An exposed stretch of β-strand poses a double chemical problem for a binder: its backbone needs hydrogen-bonding partners in precise register, while its side chains, some charged and some apolar, need different kinds of neighbour within a short distance. The site considered here, on a type II toxin-antitoxin system HicA family toxin from Anaerolineae, combined such a strand with an adjoining helical surface that mixed aromatic, aliphatic and acidic residues.

The target sequence was: MPKLRRLNGLDLVRIFEQFGFVVIRIRGSHHVLRRSSKVLHADGTVHEETQTVNIPVHGAKPLGSGLLKRIYRESSLYLSEDDLRTHFYSD

The starting design, a minibinder of 67 residues, was: DEEELFARALREAERIKRILGLESLPSVTIKRLGSLPSSPYAPFKVTFASPDGDEERIFVIRVPKPQ

Predicted starting complex, target first:
């Protein structure tokens, strides 16, 4: 039965960096990470999209499960869920 | 190299549209999903949409990376 891992903010920053995100700004305790990706539209044109994730970092304190699940769900819209799941959930 | 991955993803998307009879959803958008560098596949999110955008069907496909 998969269980949500106990992840702190730095753990999440490291996870998102593996997916190609870069920390672009730190605002107080929040790290702002950004990634760019390409989209092929029906007319044959290629556009760039950016994704932004805000992660609160409070030392080694784990994120609450509600916030962690929200970050997971939102990120799955633009990251491979199979890859993302292994970082967020244990077997 | 990435252009080839998108071309392969588009061919697979067109095959899916034909097999599933999705011609009423002619608008095709293909987004490359983020994945781990070690993954042997490039995952793509394919969206088929009606001309007015009121109906969509979404699929995830995986394209093997070239060696």
């Amino acid at each position: 039965m998969p269980k949500l891992r106990r992840l702190n903010g730095l753990d999440l920053v490291r996870i998102f960096e593996q997916f190609g995100f870069v920390v672009i700004r730190i605002r107080g305790s929040h790290h702002v990470l950004r990634r760019s990706s390409k989209v092929l539209h029906a007319d044959g044109t290629v556009h760039e999209e950016t994704q932004t994730v805000n992660i609160p970092v409070h030392g080694a304190k784990p994120l609450g499960s509600g916030l962690l699940k929200r970050i997971y769900r939102e990120s799955s819209l633009y990251l491979s869920e199979d890859d993302l799941r292994t970082h967020f959930y244990s077997d | 190299d990435e252009e080839e991955l998108f071309a392969r993803a588009l061919r697979e998307a067109e095959r899916i549209k034909r097999i599933l009879g999705l011609e009423s959803l002619p608008s095709v958008t293909i987004k490359r999903l983020g994945s781990l560098p070690s993954s042997p596949y490039a995952p793509f999110k394919v969206t088929f949409a009606s001309p007015d955008g009121d109906e969509e069907r979404i699929f995830v496909i995986r394209v093997p990376k070239p060696q």

All structures and changes in binding reported here were computed predictions, not measurements.

In the starting model, Val28, Ile30 and Arg32 of the binder's first strand paired with the backbone of target Ala42, Leu40 and Lys38, respectively, and its first helix lay against the same target strand. The loop after the binder's first strand met the helical surface around target Phe19, Tyr78 and Asp83. Binder Pro43 rested on target Ser80, and binder Arg62 formed a salt bridge with target Asp82. Each variant was made from the best binder so far, termed the current lead, and compared with it.

The first variant combined Thr29 to Ile, in the first strand, with Pro37 to Ala, in the loop. The threonine had only grazed target Val39 and Leu40, and the proline target Gln18. Relative to the starting design, the pair strengthened the predicted association, and both mutations were carried forward. Ile29 additionally brushed target Ala42, Ala37 had no steady contact, and binder Leu36 now reached target Gln18. A more apolar strand or a relaxed loop may have helped, but the two effects could not be separated.

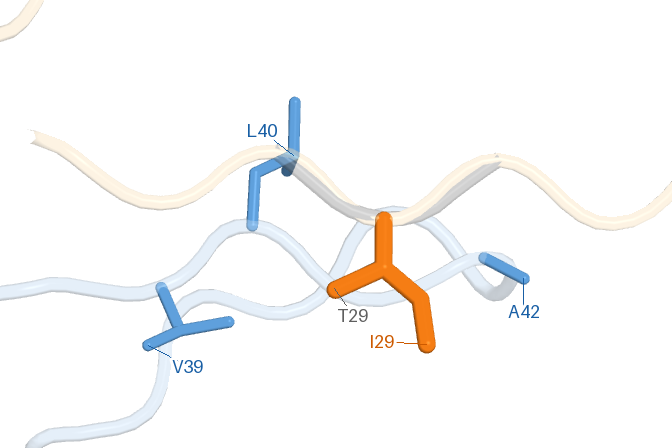
Thr29 to Ile beside target Val39, Leu40 and Ala42, with the old side chain in gray, the new in orange and target residues in blue. Throughout, dashed lines are the polar contacts of just the one model drawn; a bond that most other predictions lack is treated as absent in the text.

Lys31 to Met altered a strand residue that lay against target Val39 and formed a salt bridge with target Glu49. With this mutation, recognition of the target was predicted to improve, and the variant became the current lead. Met31 gave up the salt bridge but touched both Val39 and Tyr78 of the target. An apolar side chain spanning the strand and the helical surface was probably worth more than an ion pair competing with water.

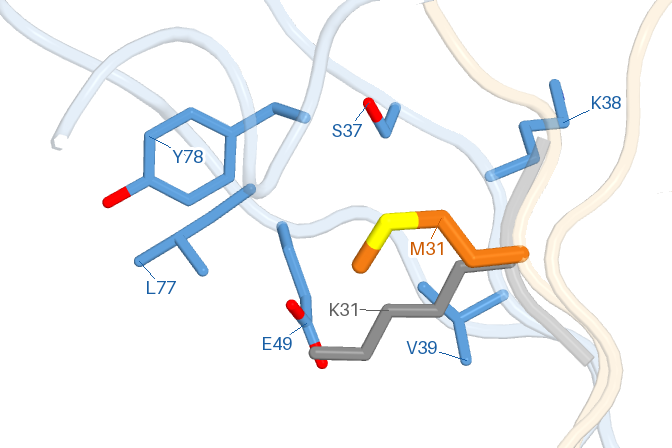
Lys31 to Met among target residues including Val39, Glu49 and Tyr78.

Leu10 to Pro, in the first helix, was paired with Ile30 to Val. Both original side chains rested on target Leu40. Modelled binding suffered severely. Pro10 still touched Leu40, but Val30 kept only its backbone pairing, and binder Glu2 lost its packing against target Lys38. Proline may have distorted the helix, and the shorter valine may have left Leu40 poorly covered.

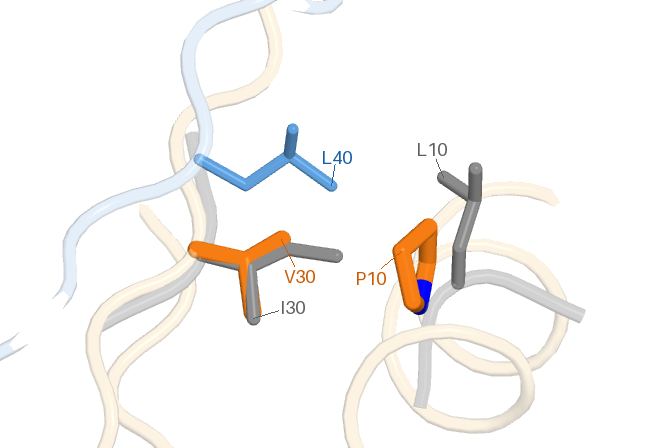
Ile30 to Val and Leu10 to Pro around target Leu40.

Val28 to Thr and Arg32 to Phe changed the strand residues that paired with the backbone of target Ala42 and Lys38. In silico, the combination was expected to lower affinity greatly. The binder could not be placed reliably on the target, so no contacts were available to explain the loss or assign it to either mutation.

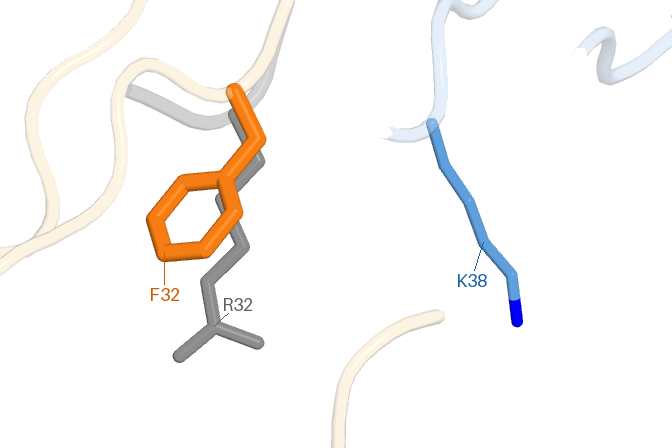
Arg32 to Phe near target Lys38.

Ile30 to Tyr was made alone, at the position that met target Leu40 through both backbone and side chain. The resulting binder was predicted to bind far worse. Tyr30 retained both kinds of contact, and binder Ile29 gained one with target His41, but Arg32 lost its backbone pairing with target Lys38. The large ring was perhaps accommodated only by disturbing the strand further along.

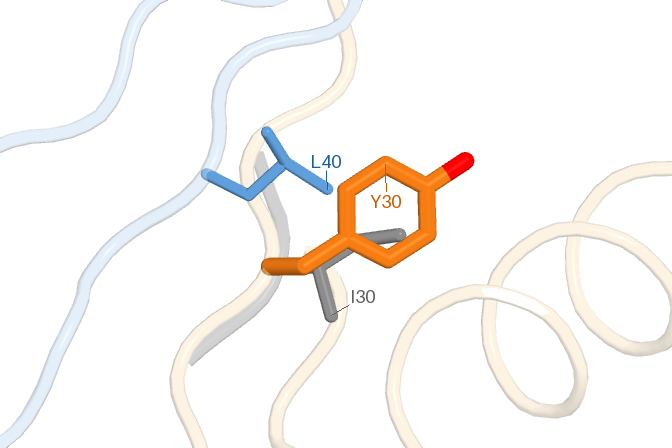
Ile30 to Tyr beside target Leu40.

Val28 to Tyr was combined with Leu33 to Tyr. The valine paired with target Ala42, while the leucine, in the loop, lay against target Tyr78 and Leu79. Compared with the current lead, the computed association was much weaker. Tyr28 added packing on target Ala42, Tyr33 on Leu77 and Ile29 on His41. However, target Lys38 lost its packing with Glu2 and its pairing with Arg32, and binder Lys45 lost a hydrogen bond to the backbone of target Leu77. The added bulk apparently displaced interactions more useful than those it created.

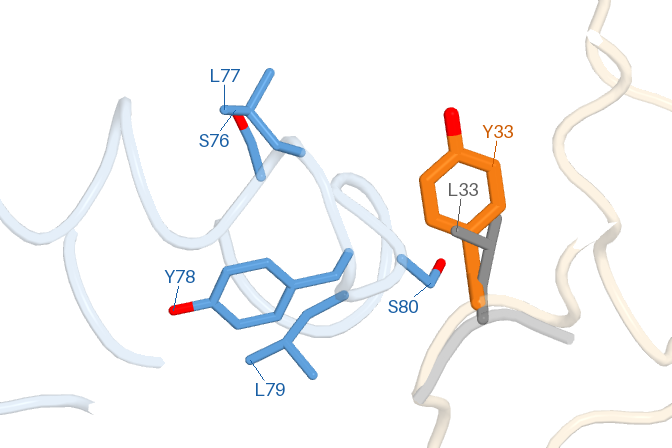
Leu33 to Tyr against the target segment from Ser76 to Ser80.

Leu36 to Pro and Asp54 to Ser both fell in loops. Leu36 touched target Gln18, Phe19, Asp83 and His87 and made a backbone hydrogen bond to Asp83, whereas Asp54 had no lasting contact. Once these mutations were made, predicted recognition improved, and both entered the current lead. Pro36 touched only Phe19 and Asp83, without the hydrogen bond, Ser54 remained unengaged, and binder Glu2 gained a salt bridge with target Lys38. Proline may have stiffened the loop in a suitable shape, although a contribution from removing the charge at position 54 could not be excluded.

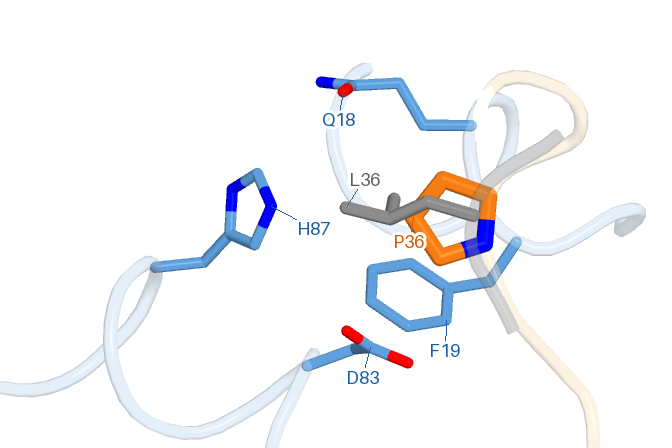
Leu36 to Pro with target Gln18, Phe19, Asp83 and His87.

Arg32 to Lys was made together with Lys45 to Leu, in the second strand. The backbone of Arg32 bonded to target Ser37 and Lys38, and Lys45 bonded to the backbone of target Leu77. For this pair, computed binding suffered heavily. The binder shifted: the backbone of Lys32 bonded instead to target Arg35, Leu45 scarcely reached Leu77, and Ile30 lost its packing on target Leu40. A leucine side chain cannot donate a hydrogen bond, which may have loosened the arrangement, but the seemingly conservative change at position 32 could also have been responsible.

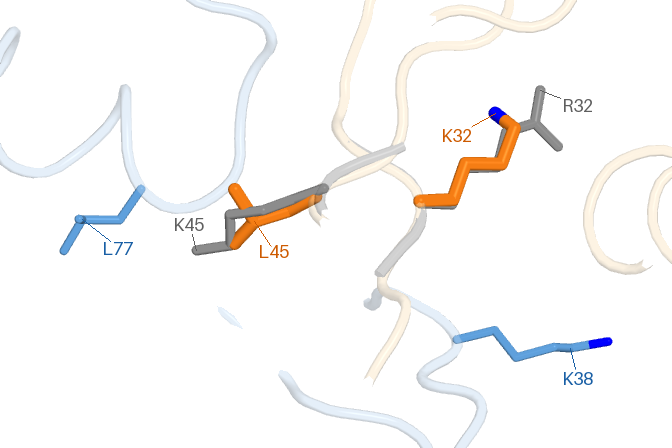
Arg32 to Lys and Lys45 to Leu with target Lys38 and Leu77.

Leu10 to Tyr and Pro36 to Ser replaced the helix residue on target Leu40 and the loop residue on target Phe19 and Asp83. The calculation pointed to lower affinity. Tyr10 still met Leu40, while Ser36 made a backbone hydrogen bond to Asp83 but lost the packing. That bond may have been poor compensation for apolar contact, though the tyrosine could have carried its own cost.

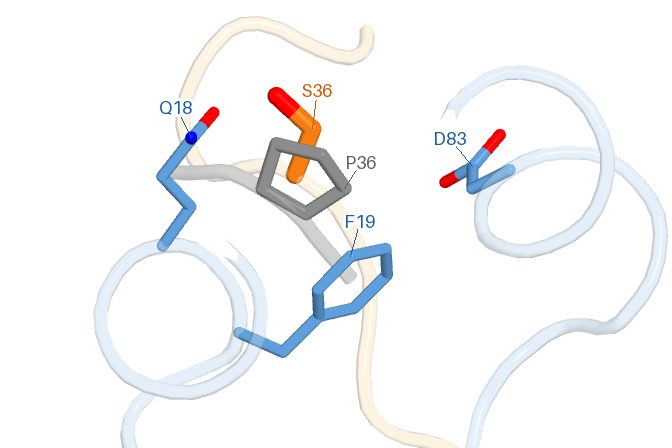
Pro36 to Ser near target Gln18, Phe19 and Asp83.

Leu33 to Tyr and Gly34 to Tyr changed adjacent loop residues. Leu33 lay along target Tyr78, Leu79 and Ser80, and Gly34 paired with the backbone of Tyr78 and Ser80. These mutations made the design a far poorer binder in the model, and no dependable arrangement of the complex emerged. Aromatic rings probably crowded a loop that had to approach the target backbone closely.

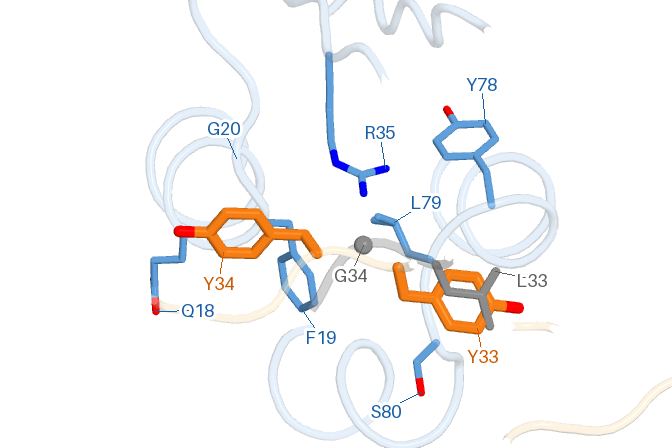
Leu33 to Tyr and Gly34 to Tyr among target residues including Phe19, Tyr78, Leu79 and Ser80.

Glu2 to Trp, in the first helix, was joined by Pro36 to Met. Glu2 both packed against target Lys38 and paired with its charge, and Pro36 touched target Phe19 and Asp83. The predicted association was essentially unaltered, and the current lead was retained. Trp2 lost the salt bridge but lay against target Lys38 and Val46, while Met36 added target Gln18 and a backbone hydrogen bond to Asp83. Either both mutations were tolerated or a gain at one offset a loss at the other.

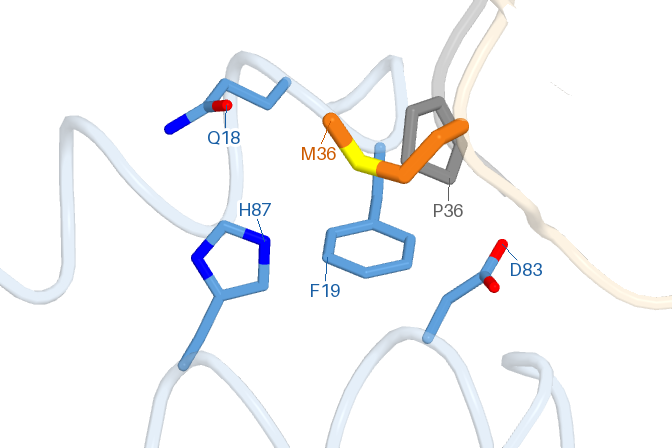
Pro36 to Met with target Gln18, Phe19, Asp83 and His87.

Phe6 to Pro was combined with Ile30 to Tyr. Phe6, in the first helix, covered target Lys38 and Leu40, and Ile30 also engaged Leu40. With both in place, recognition was expected to deteriorate sharply, and the model settled on no credible complex. Tyr30 had already been unfavorable alone, and proline plausibly added to the damage by removing the aromatic ring and disrupting the helix.

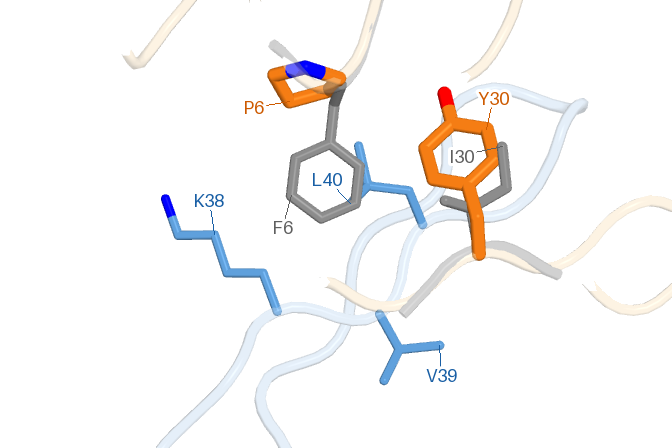
Ile30 to Tyr and Phe6 to Pro beside target Lys38, Val39 and Leu40.

Val28 to Leu accompanied Met31 to Lys, which restored the starting residue. Val28 paired with target Ala42, and Met31 by then touched target Ser37, Val39 and Tyr78. Here predicted binding suffered. Leu28 added packing on Ala42, and Lys31 recovered the salt bridge to target Glu49 while keeping only Val39 of the methionine's neighbours. Binder Arg32 exchanged its bonds to target Ser37 and Lys38 for one to Arg35, and Lys45 released target Leu77. The result agreed with the earlier preference for methionine, although Leu28 was not tested separately.

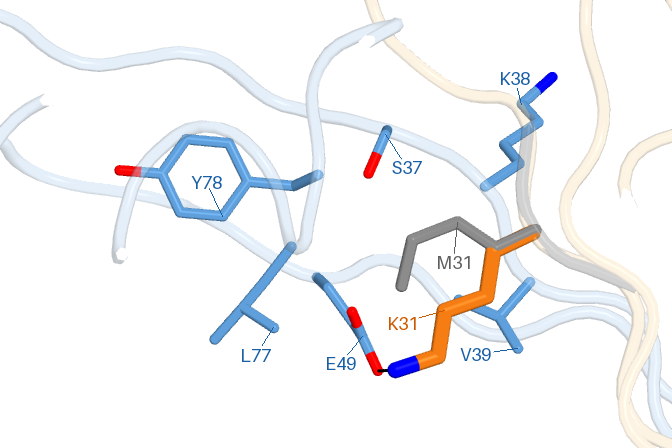
Met31 to Lys among target residues including Ser37, Val39, Glu49 and Tyr78.

Pro36 to Phe was a single mutation of the loop residue resting on target Phe19 and Asp83. In silico, it lowered the expected affinity. Phe36 also reached target Gln18 and His87 and made a backbone hydrogen bond to Asp83, but binder Leu33 lost contact with target Ser80. The wider footprint thus brought no net benefit, possibly because a bulky residue without proline's constraint altered how the loop was seated.

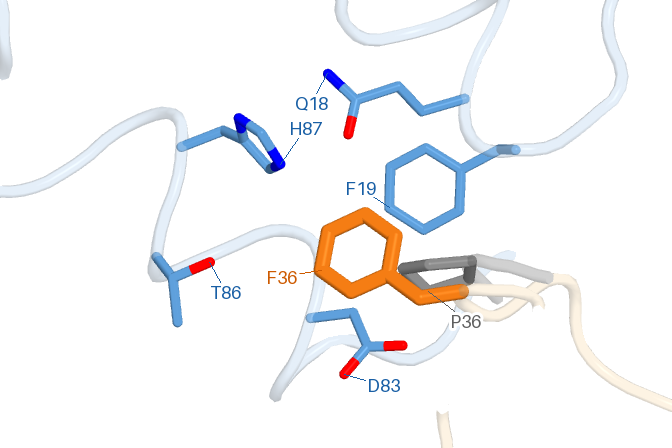
Pro36 to Phe with target Gln18, Phe19, Asp83, Thr86 and His87.

Gly34 to Ser added a small side chain where the loop paired with the backbone of target Tyr78 and Ser80. The binder was predicted to bind far worse, and its position on the target became uncertain. So large an effect from so small a change suggested that there was no room for a side chain, or that the loop needed a backbone conformation readily adopted only by glycine.

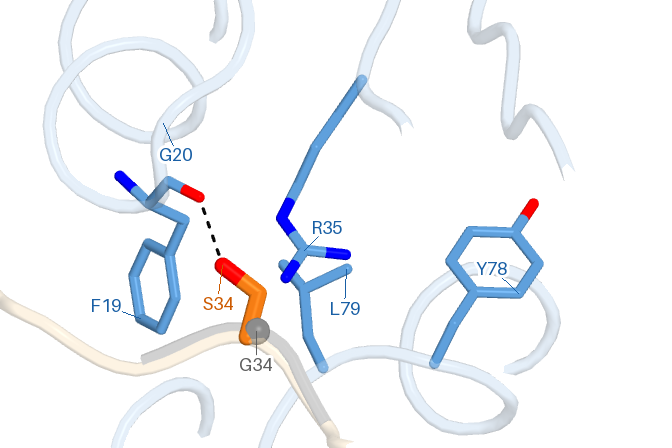
Gly34 to Ser near target Phe19, Gly20, Arg35, Tyr78 and Leu79.

Glu2 to Asp and Phe6 to Leu changed the helix residues that met target Lys38, the former with a salt bridge and the latter while also covering target Leu40. Relative to the current lead, they weakened the modelled association. Asp2 still touched Lys38 but made no salt bridge, and Leu6 contacted target Leu40 and Val46 but no longer Lys38. A backbone bond of binder Arg32 moved from target Ser37 to Arg35. Both replacements may have been too short to engage the lysine fully.

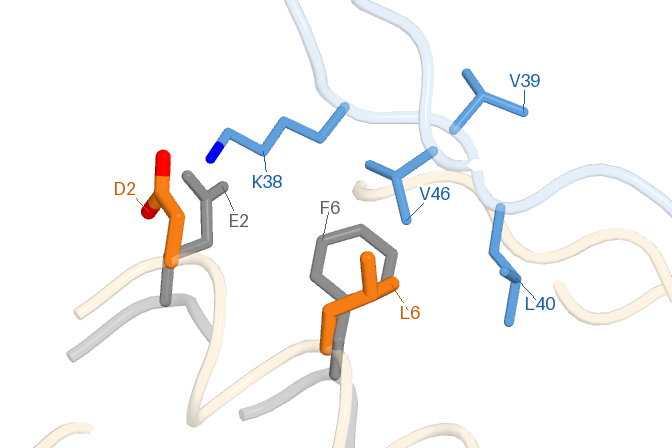
Phe6 to Leu and Glu2 to Asp with target Lys38, Val39, Leu40 and Val46.

Phe6 to Glu and Pro36 to Ser replaced the residues lying on target Lys38 and Leu40 and on target Phe19 and Asp83, respectively. When both were introduced, computed recognition deteriorated greatly, and no trustworthy binding mode remained. Ser36 had appeared earlier in a variant with a smaller loss, which hinted, without proving, that a charge beside the apolar Leu40 was especially costly.

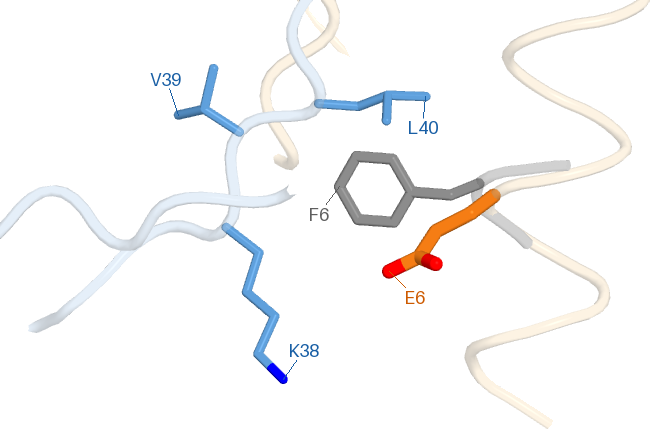
Phe6 to Glu, laid onto the earlier design's pose, beside target Lys38, Val39 and Leu40.

Glu2 to Ser changed only the helix residue that packed and paired its charge with target Lys38. In this case binding was predicted to suffer. Ser2 made merely glancing contact with the lysine, and the backbone bond of binder Arg32 again moved from target Ser37 to Arg35. Serine presumably offered neither the charge and reach of glutamate nor the packing surface of tryptophan.

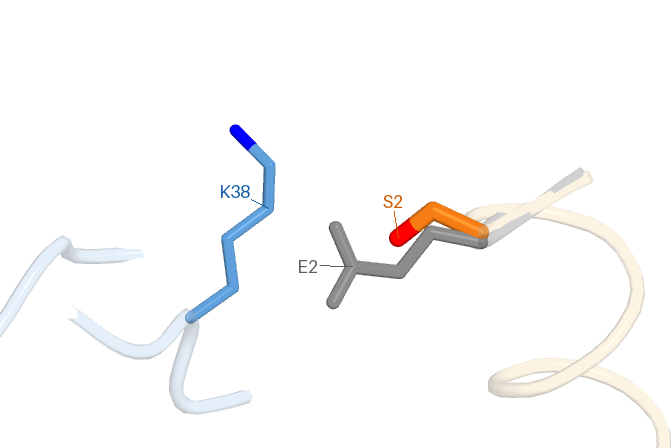
Glu2 to Ser near target Lys38.

Gly34 to Ser was also combined with Lys45 to Met. The original residues bonded to the target backbone, the glycine at Tyr78 and Ser80 and the lysine at Leu77. The computed affinity was much lower, and the complex could not be modelled with confidence. Ser34 alone had produced the same kind of result, so the effect of Met45 remained unknown.

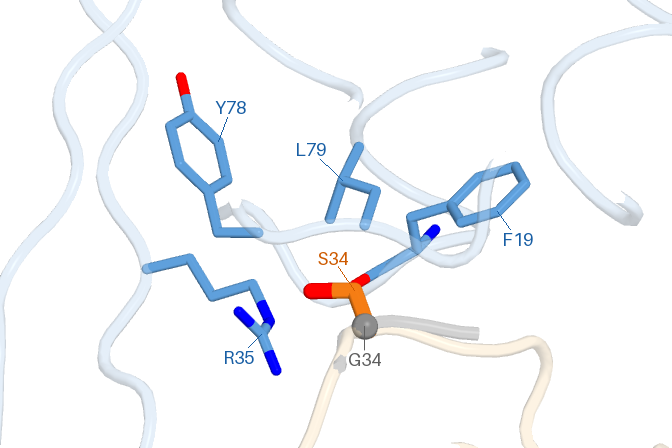
Gly34 to Ser, laid onto the earlier design's pose, near target Phe19, Arg35, Tyr78 and Leu79.

The best design overall carried Thr29 to Ile, Lys31 to Met, Leu36 to Pro, Pro37 to Ala and Asp54 to Ser. Its interface was modelled with confidence, and it was predicted to bind far better than the starting design.

Its sequence was: DEEELFARALREAERIKRILGLESLPSVIIMRLGSPASSPYAPFKVTFASPDGSEERIFVIRVPKPQ

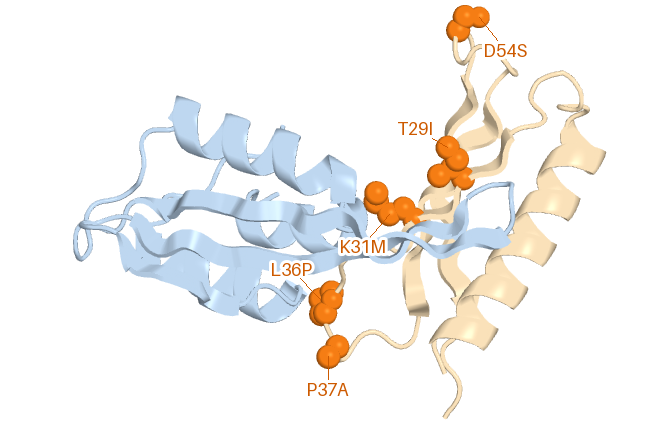
The final complex, with the target in pale blue, the binder in pale orange and side chains that differ from the start as orange spheres.

Taken together, the predictions favored a binder that preserved backbone pairing from positions 28, 30 and 32 to target Ala42, Leu40 and Lys38, and covered that strand with closely fitting side chains. Target Leu40 was best served by apolar Phe6, Leu10 and Ile30, and target Lys38 by Phe6 and a long side chain at position 2, either glutamate or possibly tryptophan. At position 31, a methionine spanning target Val39 and Tyr78 was preferred to a salt-bridging lysine. On the helical surface, the models favored Leu33, glycine at position 34 for close backbone pairing, and a moderately sized apolar residue at position 36, with proline in the best design. Val28, Arg32 and Lys45 appeared worth keeping, although, like Phe6, Leu10 and Leu33, they were changed only in combination.

The clearest things to avoid were a side chain at position 34 and tyrosine at position 30, followed by phenylalanine at position 36 and a short residue at position 2. Paired mutations also cautioned against proline in the first helix, a charge at position 6 and added aromatic bulk along the strand and loop. Extra contacts did not improve predicted binding when they came at the expense of the backbone hydrogen bonds that held the two proteins in register.